Designing a minibinder against YajC

The target, the preprotein translocase subunit YajC from Betaproteobacteria, poses a problem of mixed chemistry. Its site sets acidic and basic side chains beside hydrophobic strand residues and exposed backbone, so a binder must cover nonpolar surface without leaving polar groups unpaired.

Target sequence: MKYLIWVAVIFAVLWWIRQQRSGKRSPSFKKSKVPNVMLPCAHCGLHIPEKEAVFGKLLANGEPAPYCTQQHLQEHEGRT

Starting binder, a helical protein of 75 residues: SPFDEYLMDALYGSMRRLVRYIEQQGPEREAIMRLRANYYMLRDLMMRNPEYVEEDYIYMIDYARRIIEDYERNN

Modelled complex:
């Protein structure tokens, strides 16, 4: 079964990559990926967690505008 | 270089917010084009800087690719 060879290769590569990272004396300090990203509301300026943000229309820079609530999104973007 | 590490993290964050936008508002051309641009930039940086590659970047690249391909198949 030629697929077993590919699966074994994939596992070997993943295991080897994990070995490369096991020289990690760095704590998980920079591993805080997602939980605490804060964004300023485009309407009121309050900083909110990215997980709680509602995203409105894309800005010119390509980033979606973050808002605290759906109401702030509608108030800000509805007032053209 | 430390600039490349910073840039890779910034691109990952931007892609994450774009994905959230697409999930909330649906795929649209501008969002997909922006996601595609960030996708290629992050991929290039990952190839140039394998020591800074995070597992989350790999997952984001795979997820972004599927979103882009699904949009292009339907449009």
């Amino acid at each position: 079964m030629k697929y077993l060879i590919w699966v074994a290769v994939i596992f070997a590569v993943l295991w080897w990559i994990r070995q490369q990272r096991s020289g990690k004396r760095s704590p998980s300090f920079k591993k805080s990926k997602v939980p605490n990203v804060m964004l300023p509301c485009a309407h009121c300026g309050l900083h909110i967690p990215e997980k709680e943000a509602v995203f409105g229309k894309l800005l010119a820079n390509g980033e979606p505008a973050p808002y605290c609530t759906q109401q702030h999104l509608q108030e800000h973007e509805g007032r053209t | 270089s430390p600039f490349d590490e910073y840039l890779m993290d910034a691109l990952y964050g931007s892609m994450r917010r774009l994905v959230r936008y697409i999930e909330q508002q649906g795929p649209e051309r501008e969002a997909i084009m922006r996601l595609r641009a960030n996708y290629y930039m992050l991929r290039d940086l990952m190839m140039r800087n394998p020591e800074y590659v995070e597992e989350d970047y790999i997952y984001m690249i795979d997820y972004a690719r599927r979103i882009i391909e699904d949009y292009e198949r339907n449009n």

All structures and outcomes here are computational predictions, not measurements. Each step mutates the binder and is compared with the parent sequence, the best design up to that point.

Step 1. With p.Ser14Tyr, p.Gln24Ile and p.Arg34Glu, the design is predicted to bind worse. In the parent sequence, helix 1 hydrogen-bonds through Ser14 to target Glu63 and through Gln24 to the backbone of target Phe55, while Arg34 in helix 2 rests on target Gly62. Isoleucine's side chain cannot hydrogen-bond, a plausible cost, but the variant has no reliable pose to inspect.

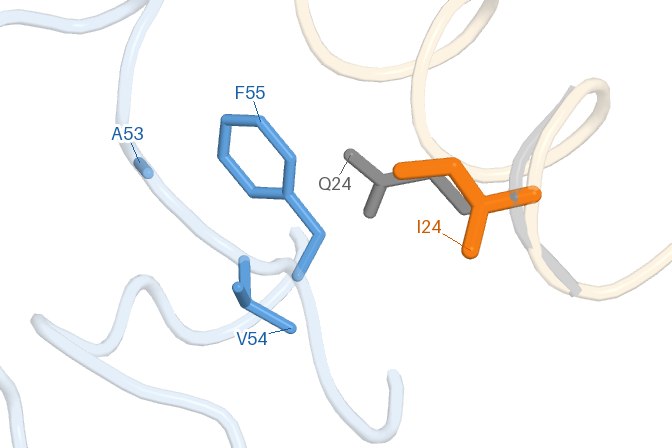
p.Gln24Ile overlaid on the parent pose near target Ala53, Val54 and Phe55, with the old side chain gray, the new one orange and target residues blue. Throughout, dashed lines are the polar contacts of just the one model drawn; some don't hold up in repeat predictions, and the text doesn't count them.

Step 2. The combination p.Glu5Tyr, p.Asp9Glu and p.Arg17Asn is predicted to bind worse. In helix 1, Glu5 pairs with target Lys30, Asp9 grazes target Lys33, and Arg17 lies against target Glu50, Phe55 and Pro64 while pairing with Glu63. The variant's placement is uncertain, but neutral residues at 5 and 17 cannot keep those salt bridges.

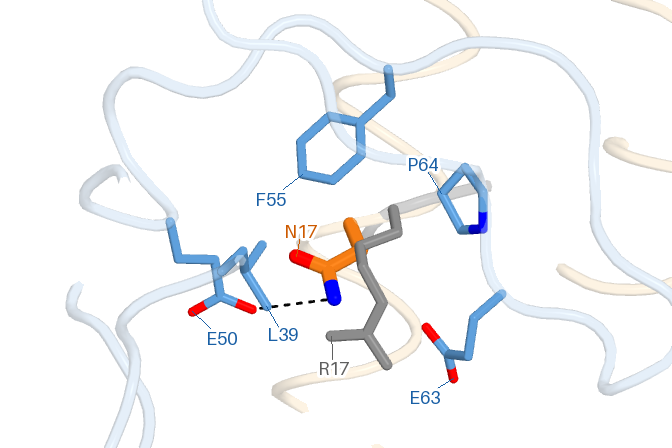
p.Arg17Asn with target Leu39, Glu50, Phe55, Glu63 and Pro64.

Step 3. After p.Arg16Leu, p.Arg20Leu and p.Asp56Ser, predicted binding is worse. The parent's Arg20, in helix 1, hydrogen-bonds to the backbone of target Glu50, Lys51 and Ala53. Its Arg16 touches target Val34, and Asp56 in helix 3 touches target Lys33. Three charges disappear together and no dependable pose emerges, so the cause is unresolved.

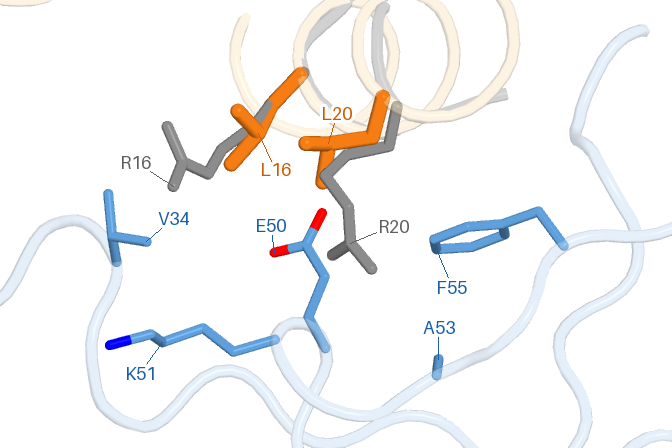
p.Arg20Leu and p.Arg16Leu overlaid on the parent pose near target Val34, Glu50, Lys51 and Phe55.

Step 4. The pair p.Arg20Met and p.Glu28Asp is predicted to bind far better and becomes the parent sequence. Met20 gives up arginine's backbone hydrogen bonds and lies against target Glu50, Lys51 and Phe55, while binder Ala31 gains contact with target Leu58. A flexible, neutral chain may suit the aromatic ring and avoid repelling the lysine. Loop residue 28 makes no lasting contact in either form, which points toward Met20 without isolating it.

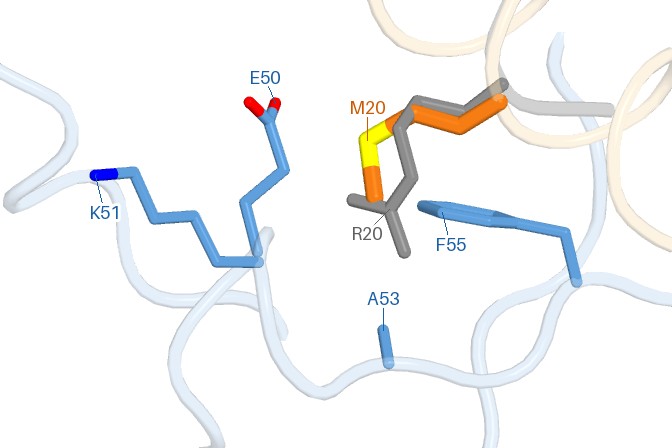
p.Arg20Met with target Glu50, Lys51, Ala53 and Phe55.

Step 5. A variant carrying p.Tyr12Gln, p.Arg17His and p.Arg34Ser is predicted to bind far worse. Arg17 in the current parent pairs with both target Glu50 and Glu63, Tyr12 leans on target Lys33, and Arg34 contacts target Leu58, Gly62 and the Ala60 backbone. The variant cannot be placed with confidence. Histidine, shorter and mostly neutral, probably cannot bridge the two glutamates.

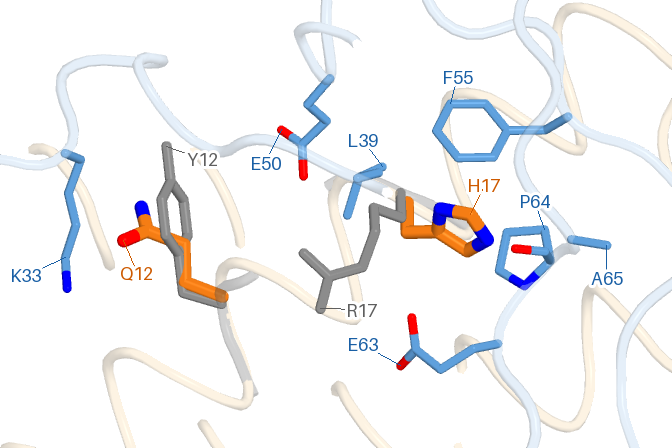
p.Arg17His and p.Tyr12Gln overlaid on the parent pose near target Lys33, Glu50, Phe55 and Glu63.

Step 6. With p.Asp9Glu, p.Arg34Ala and p.Tyr52Leu, the design is predicted to bind about as well as the parent sequence, which stays. Glu9 keeps the salt bridge Asp9 makes to target Lys33, and loop position 52 remains off the interface. Ala34 loses the bond to the target Ala60 backbone and only brushes Leu58 and Gly62. Binder Leu18 gains target Pro64 as Glu30 loses target Leu58. Arg34 appears dispensable in this setting.

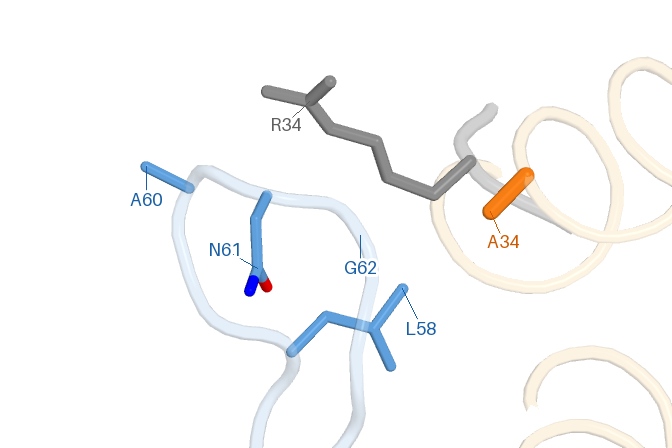
p.Arg34Ala with target Leu58, Ala60, Asn61 and Gly62.

Step 7. Combining p.Asp9Glu, p.Met20Arg and p.Arg34Tyr gives a design predicted to bind worse. Arg20 again bonds to the backbone of target Glu50 and Ala53, and Tyr34 keeps the Ala60 bond while resting on target Asn61 and Gly62. However, Glu9 misses target Lys33, and binder Leu18 and Ala31 both leave target Leu58. The restored hydrogen bonds seem not to offset these losses.

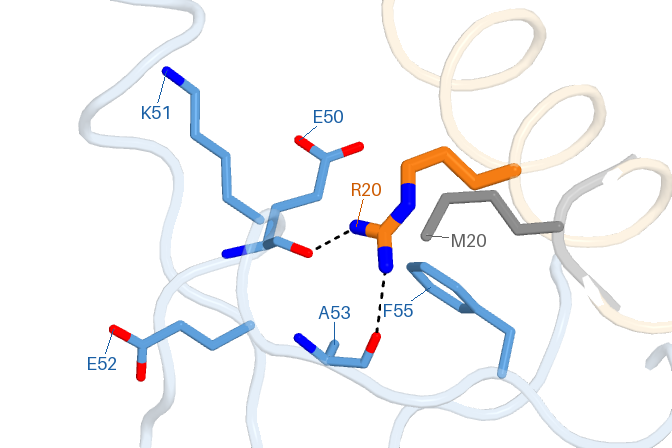
p.Met20Arg with target Glu50, Lys51, Ala53 and Phe55.

Step 8. The set p.Asp9Asn, p.Leu18Phe and p.Met20Asn is predicted to bind far worse, with no trustworthy pose. Asn9 lacks the charge that pairs with target Lys33, and Phe18 adds bulk where leucine meets target Leu58. Short, polar Asn20 would probably cover target Phe55 less well than methionine. Any of these could contribute.

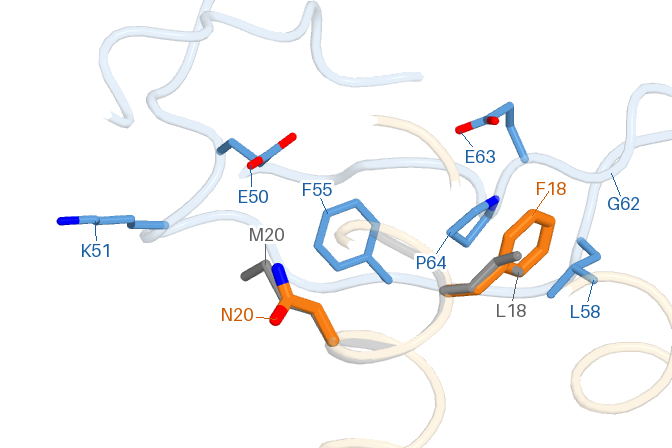
p.Met20Asn and p.Leu18Phe overlaid on the parent pose near target Lys51, Phe55, Leu58 and Pro64.

Step 9. Predicted binding is far worse with p.Arg16Lys and p.Gln25Leu. In the parent's helix 1, Arg16 forms a salt bridge with target Glu50 and Gln25 bonds to the backbone of target Phe55. Lysine keeps the charge but lacks arginine's forked hydrogen-bonding group, and leucine offers no polar group. Either might matter, though the variant's pose is unresolved.

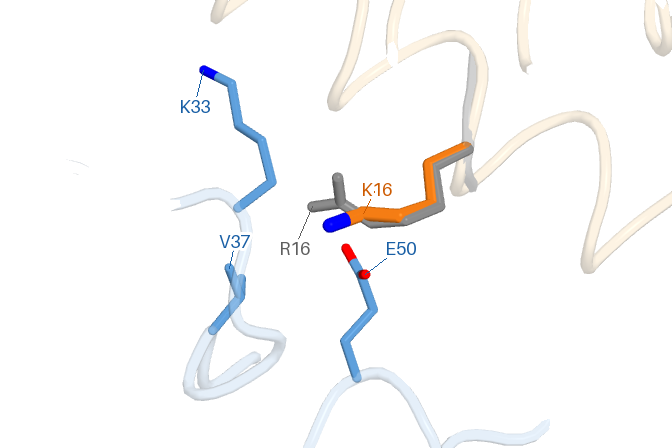
p.Arg16Lys overlaid on the parent pose near target Lys33, Val37 and Glu50.

Step 10. Together, p.Ser14Tyr, p.Met20Ile and p.Gln24Val are predicted to bind far worse. No credible pose results. The mutations replace the serine bonded to target Glu63, the methionine on target Phe55 and the glutamine bonded to the backbone of target Ala53 and Phe55. Isoleucine and valine also branch near the backbone, which may limit their reach and weaken the helix.

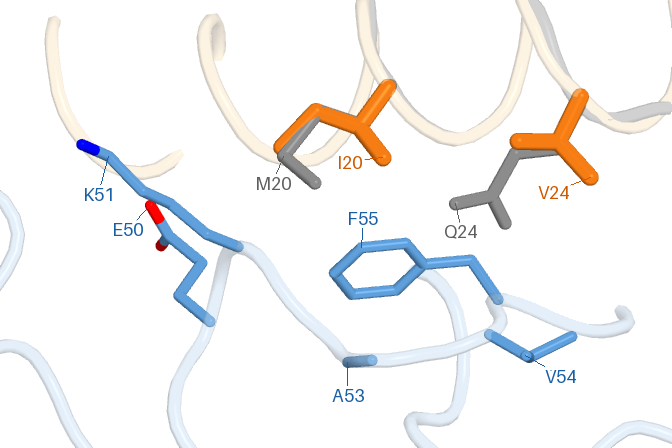
p.Met20Ile and p.Gln24Val overlaid on the parent pose near target Glu50, Lys51, Ala53 and Phe55.

Step 11. With p.Glu30Ala, p.Ala31His and p.Val53Glu, the design is predicted to bind better and becomes the parent sequence. In helix 2, His31 extends alanine's contact with target Leu58 to Lys57 and hydrogen-bonds to the Gly56 backbone. Ala30 only skims Leu58, which Glu30 rests on, and loop position 53 stays clear of the target. Binder Leu18 shifts from target Leu58 to Pro64 and Gln25 bonds to target Gln70, while Arg17 loses target Leu39 and Tyr21 loses Leu58. Histidine's mix of packing and hydrogen bonding is a plausible, unisolated source of the gain.

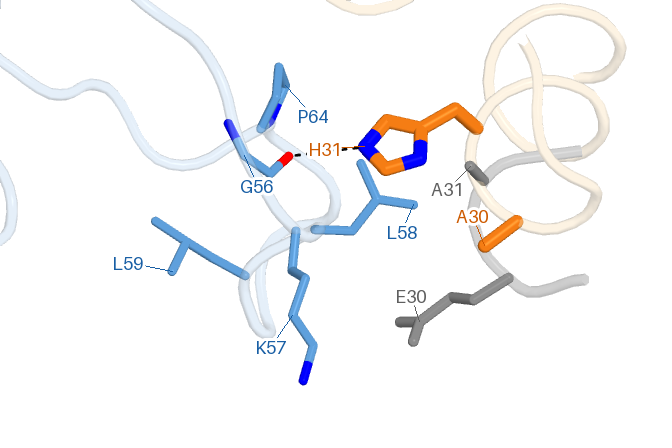
p.Ala31His and p.Glu30Ala with target Gly56, Lys57 and Leu58.

Step 12. The mutations p.Met20Gln, p.Tyr21His and p.Gln24Ile give a variant predicted to bind far worse. All three parent residues meet target Phe55, with Tyr21 also covering Gly56. Although the new placement is unreliable, the chemistry looks mismatched: more polar groups face the ring, and a nonpolar one replaces a backbone hydrogen-bond partner.

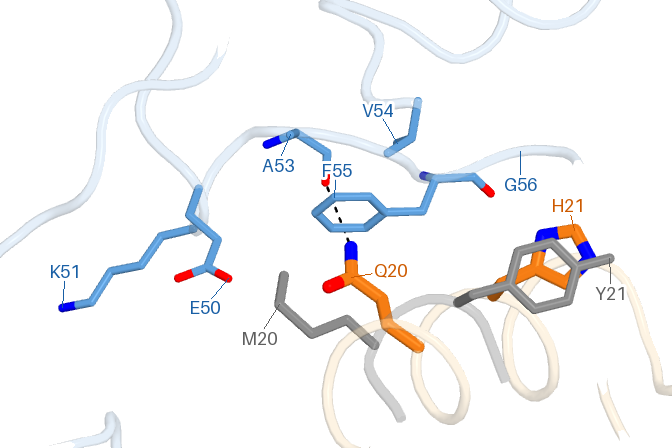
p.Met20Gln and p.Tyr21His with target Glu50, Lys51, Phe55 and Gly56.

Step 13. Introducing p.Arg17Leu, p.Leu18Phe and p.Glu55Asp makes predicted binding far worse and leaves the pose undetermined. Leu17 cannot pair with target Glu50 and Glu63, and Phe18 may crowd target Pro64, where Leu18 sits. In helix 3, Asp55 may be too short for glutamate's bond to the backbone of target Ser28.

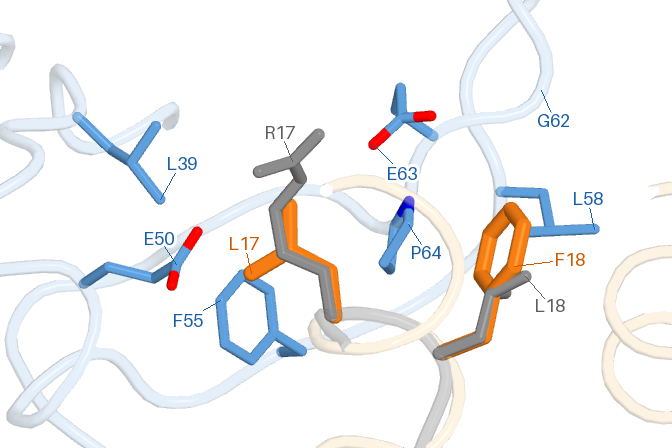
p.Arg17Leu and p.Leu18Phe overlaid on the parent pose near target Glu50, Phe55, Glu63 and Pro64.

Step 14. Restoring three starting residues through p.Met20Arg, p.Ala30Glu and p.His31Ala yields a design predicted to bind far worse. Arg20 regains its backbone bonds, and binder Leu18, Tyr21, Glu30 and Ala31 all contact target Leu58. Histidine's contacts with target Gly56 and Lys57 vanish, as does the bond from binder Gln25 to target Gln70. Since Asp28 and Glu53 remain, the earlier gains appear to depend on positions 20, 30 and 31 as a group.

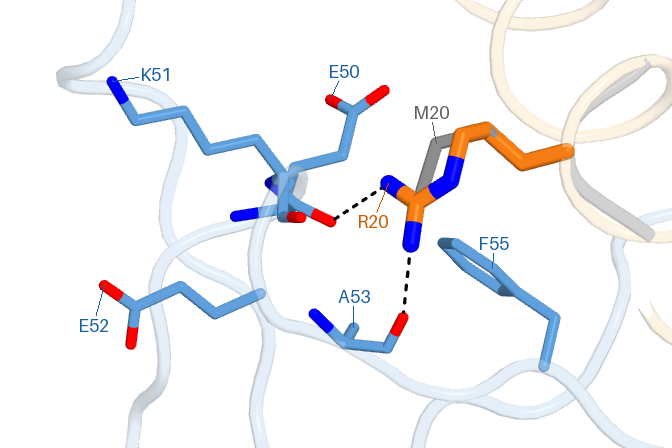
p.Met20Arg, with the old binder overlaid on the new pose, near target Glu50, Lys51, Ala53 and Phe55.

Step 15. With p.Tyr12Phe, p.Ser14Asn and p.Glu55Asn, the binder is predicted to bind far worse. Tyr12 has no persistent contact in this parent, whereas Ser14 bonds to target Glu63 and Glu55 to the backbone of target Ser28. Asparagine may have the wrong reach for either bond, but without a firm pose the contacts do not explain so large a loss.

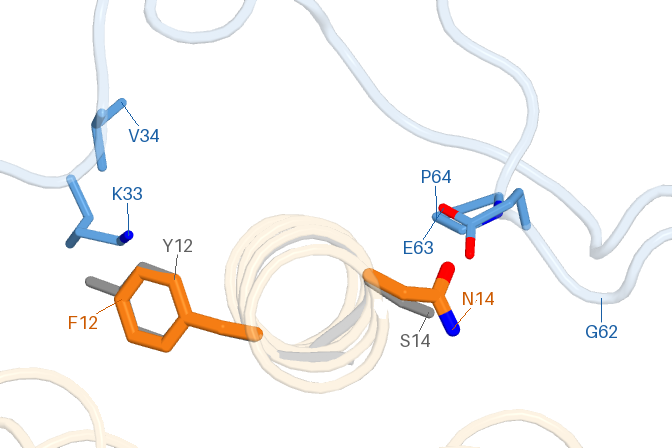
p.Tyr12Phe and p.Ser14Asn overlaid on the parent pose near target Lys33, Val34 and Glu63.

Step 16. The trio p.Tyr6Glu, p.Leu7Glu and p.Asp9Glu is predicted to bind better and is kept. Glu9 forms a salt bridge with target Lys33, which Asp9 does not steadily reach in this parent. Positions 6 and 7 of helix 1 make no stable contact before or after, though their added negative charge may complement the lysine-rich target loop. Glu9 also appears in steps 2, 6 and 7 without a gain, so any benefit probably depends on context.

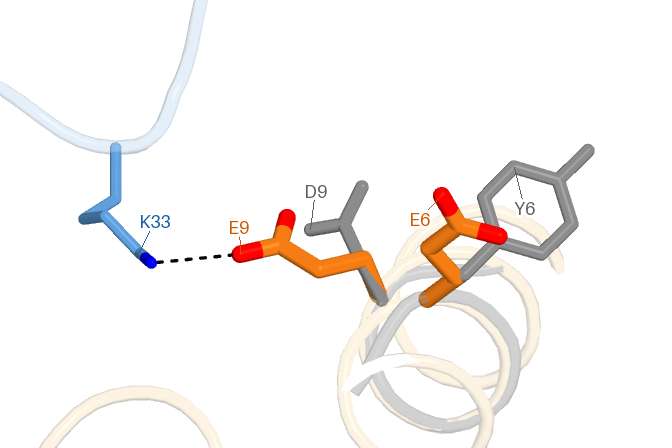
p.Asp9Glu and p.Tyr6Glu with target Lys33.

The best design combines steps 4, 11 and 16. It has a confidently modelled interface and is predicted to bind far better than the start.

Final sequence: SPFDEEEMEALYGSMRRLVMYIEQQGPDRAHIMRLRANYYMLRDLMMRNPEYEEEDYIYMIDYARRIIEDYERNN

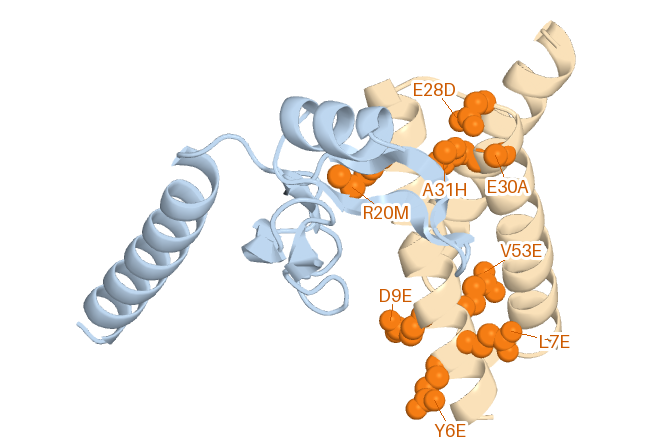
The whole final complex, with the target pale blue, the binder pale orange and side chains that differ from the start as orange spheres.

The predictions favor a binder whose first helix covers target Phe55 and meets the charges around it. That means flexible, nonpolar Met20 and aromatic Tyr21 at the ring, with Leu18 on target Pro64. Arg17 pairs with target Glu50 and Glu63, supported by Arg16 at the first and small, polar Ser14 at the second. Gln24 and Gln25 supply hydrogen bonds to the target backbone and Gln70. In helix 2, the favored pairing is small Ala30 with His31 against target Gly56 to Leu58, while position 34 seems more forgiving. Acidic Glu9 and Glu54 meet target Lys33.

The predictions disfavor variants that remove Arg17, enlarge Ser14 or Leu18, or make Gln24 or Gln25 nonpolar. Hydrophobicity alone may not suffice at position 20, since variants with leucine or isoleucine there fare worse, as do those with asparagine, glutamine or restored arginine. Every step changes several residues, so these preferences are inferences from combinations.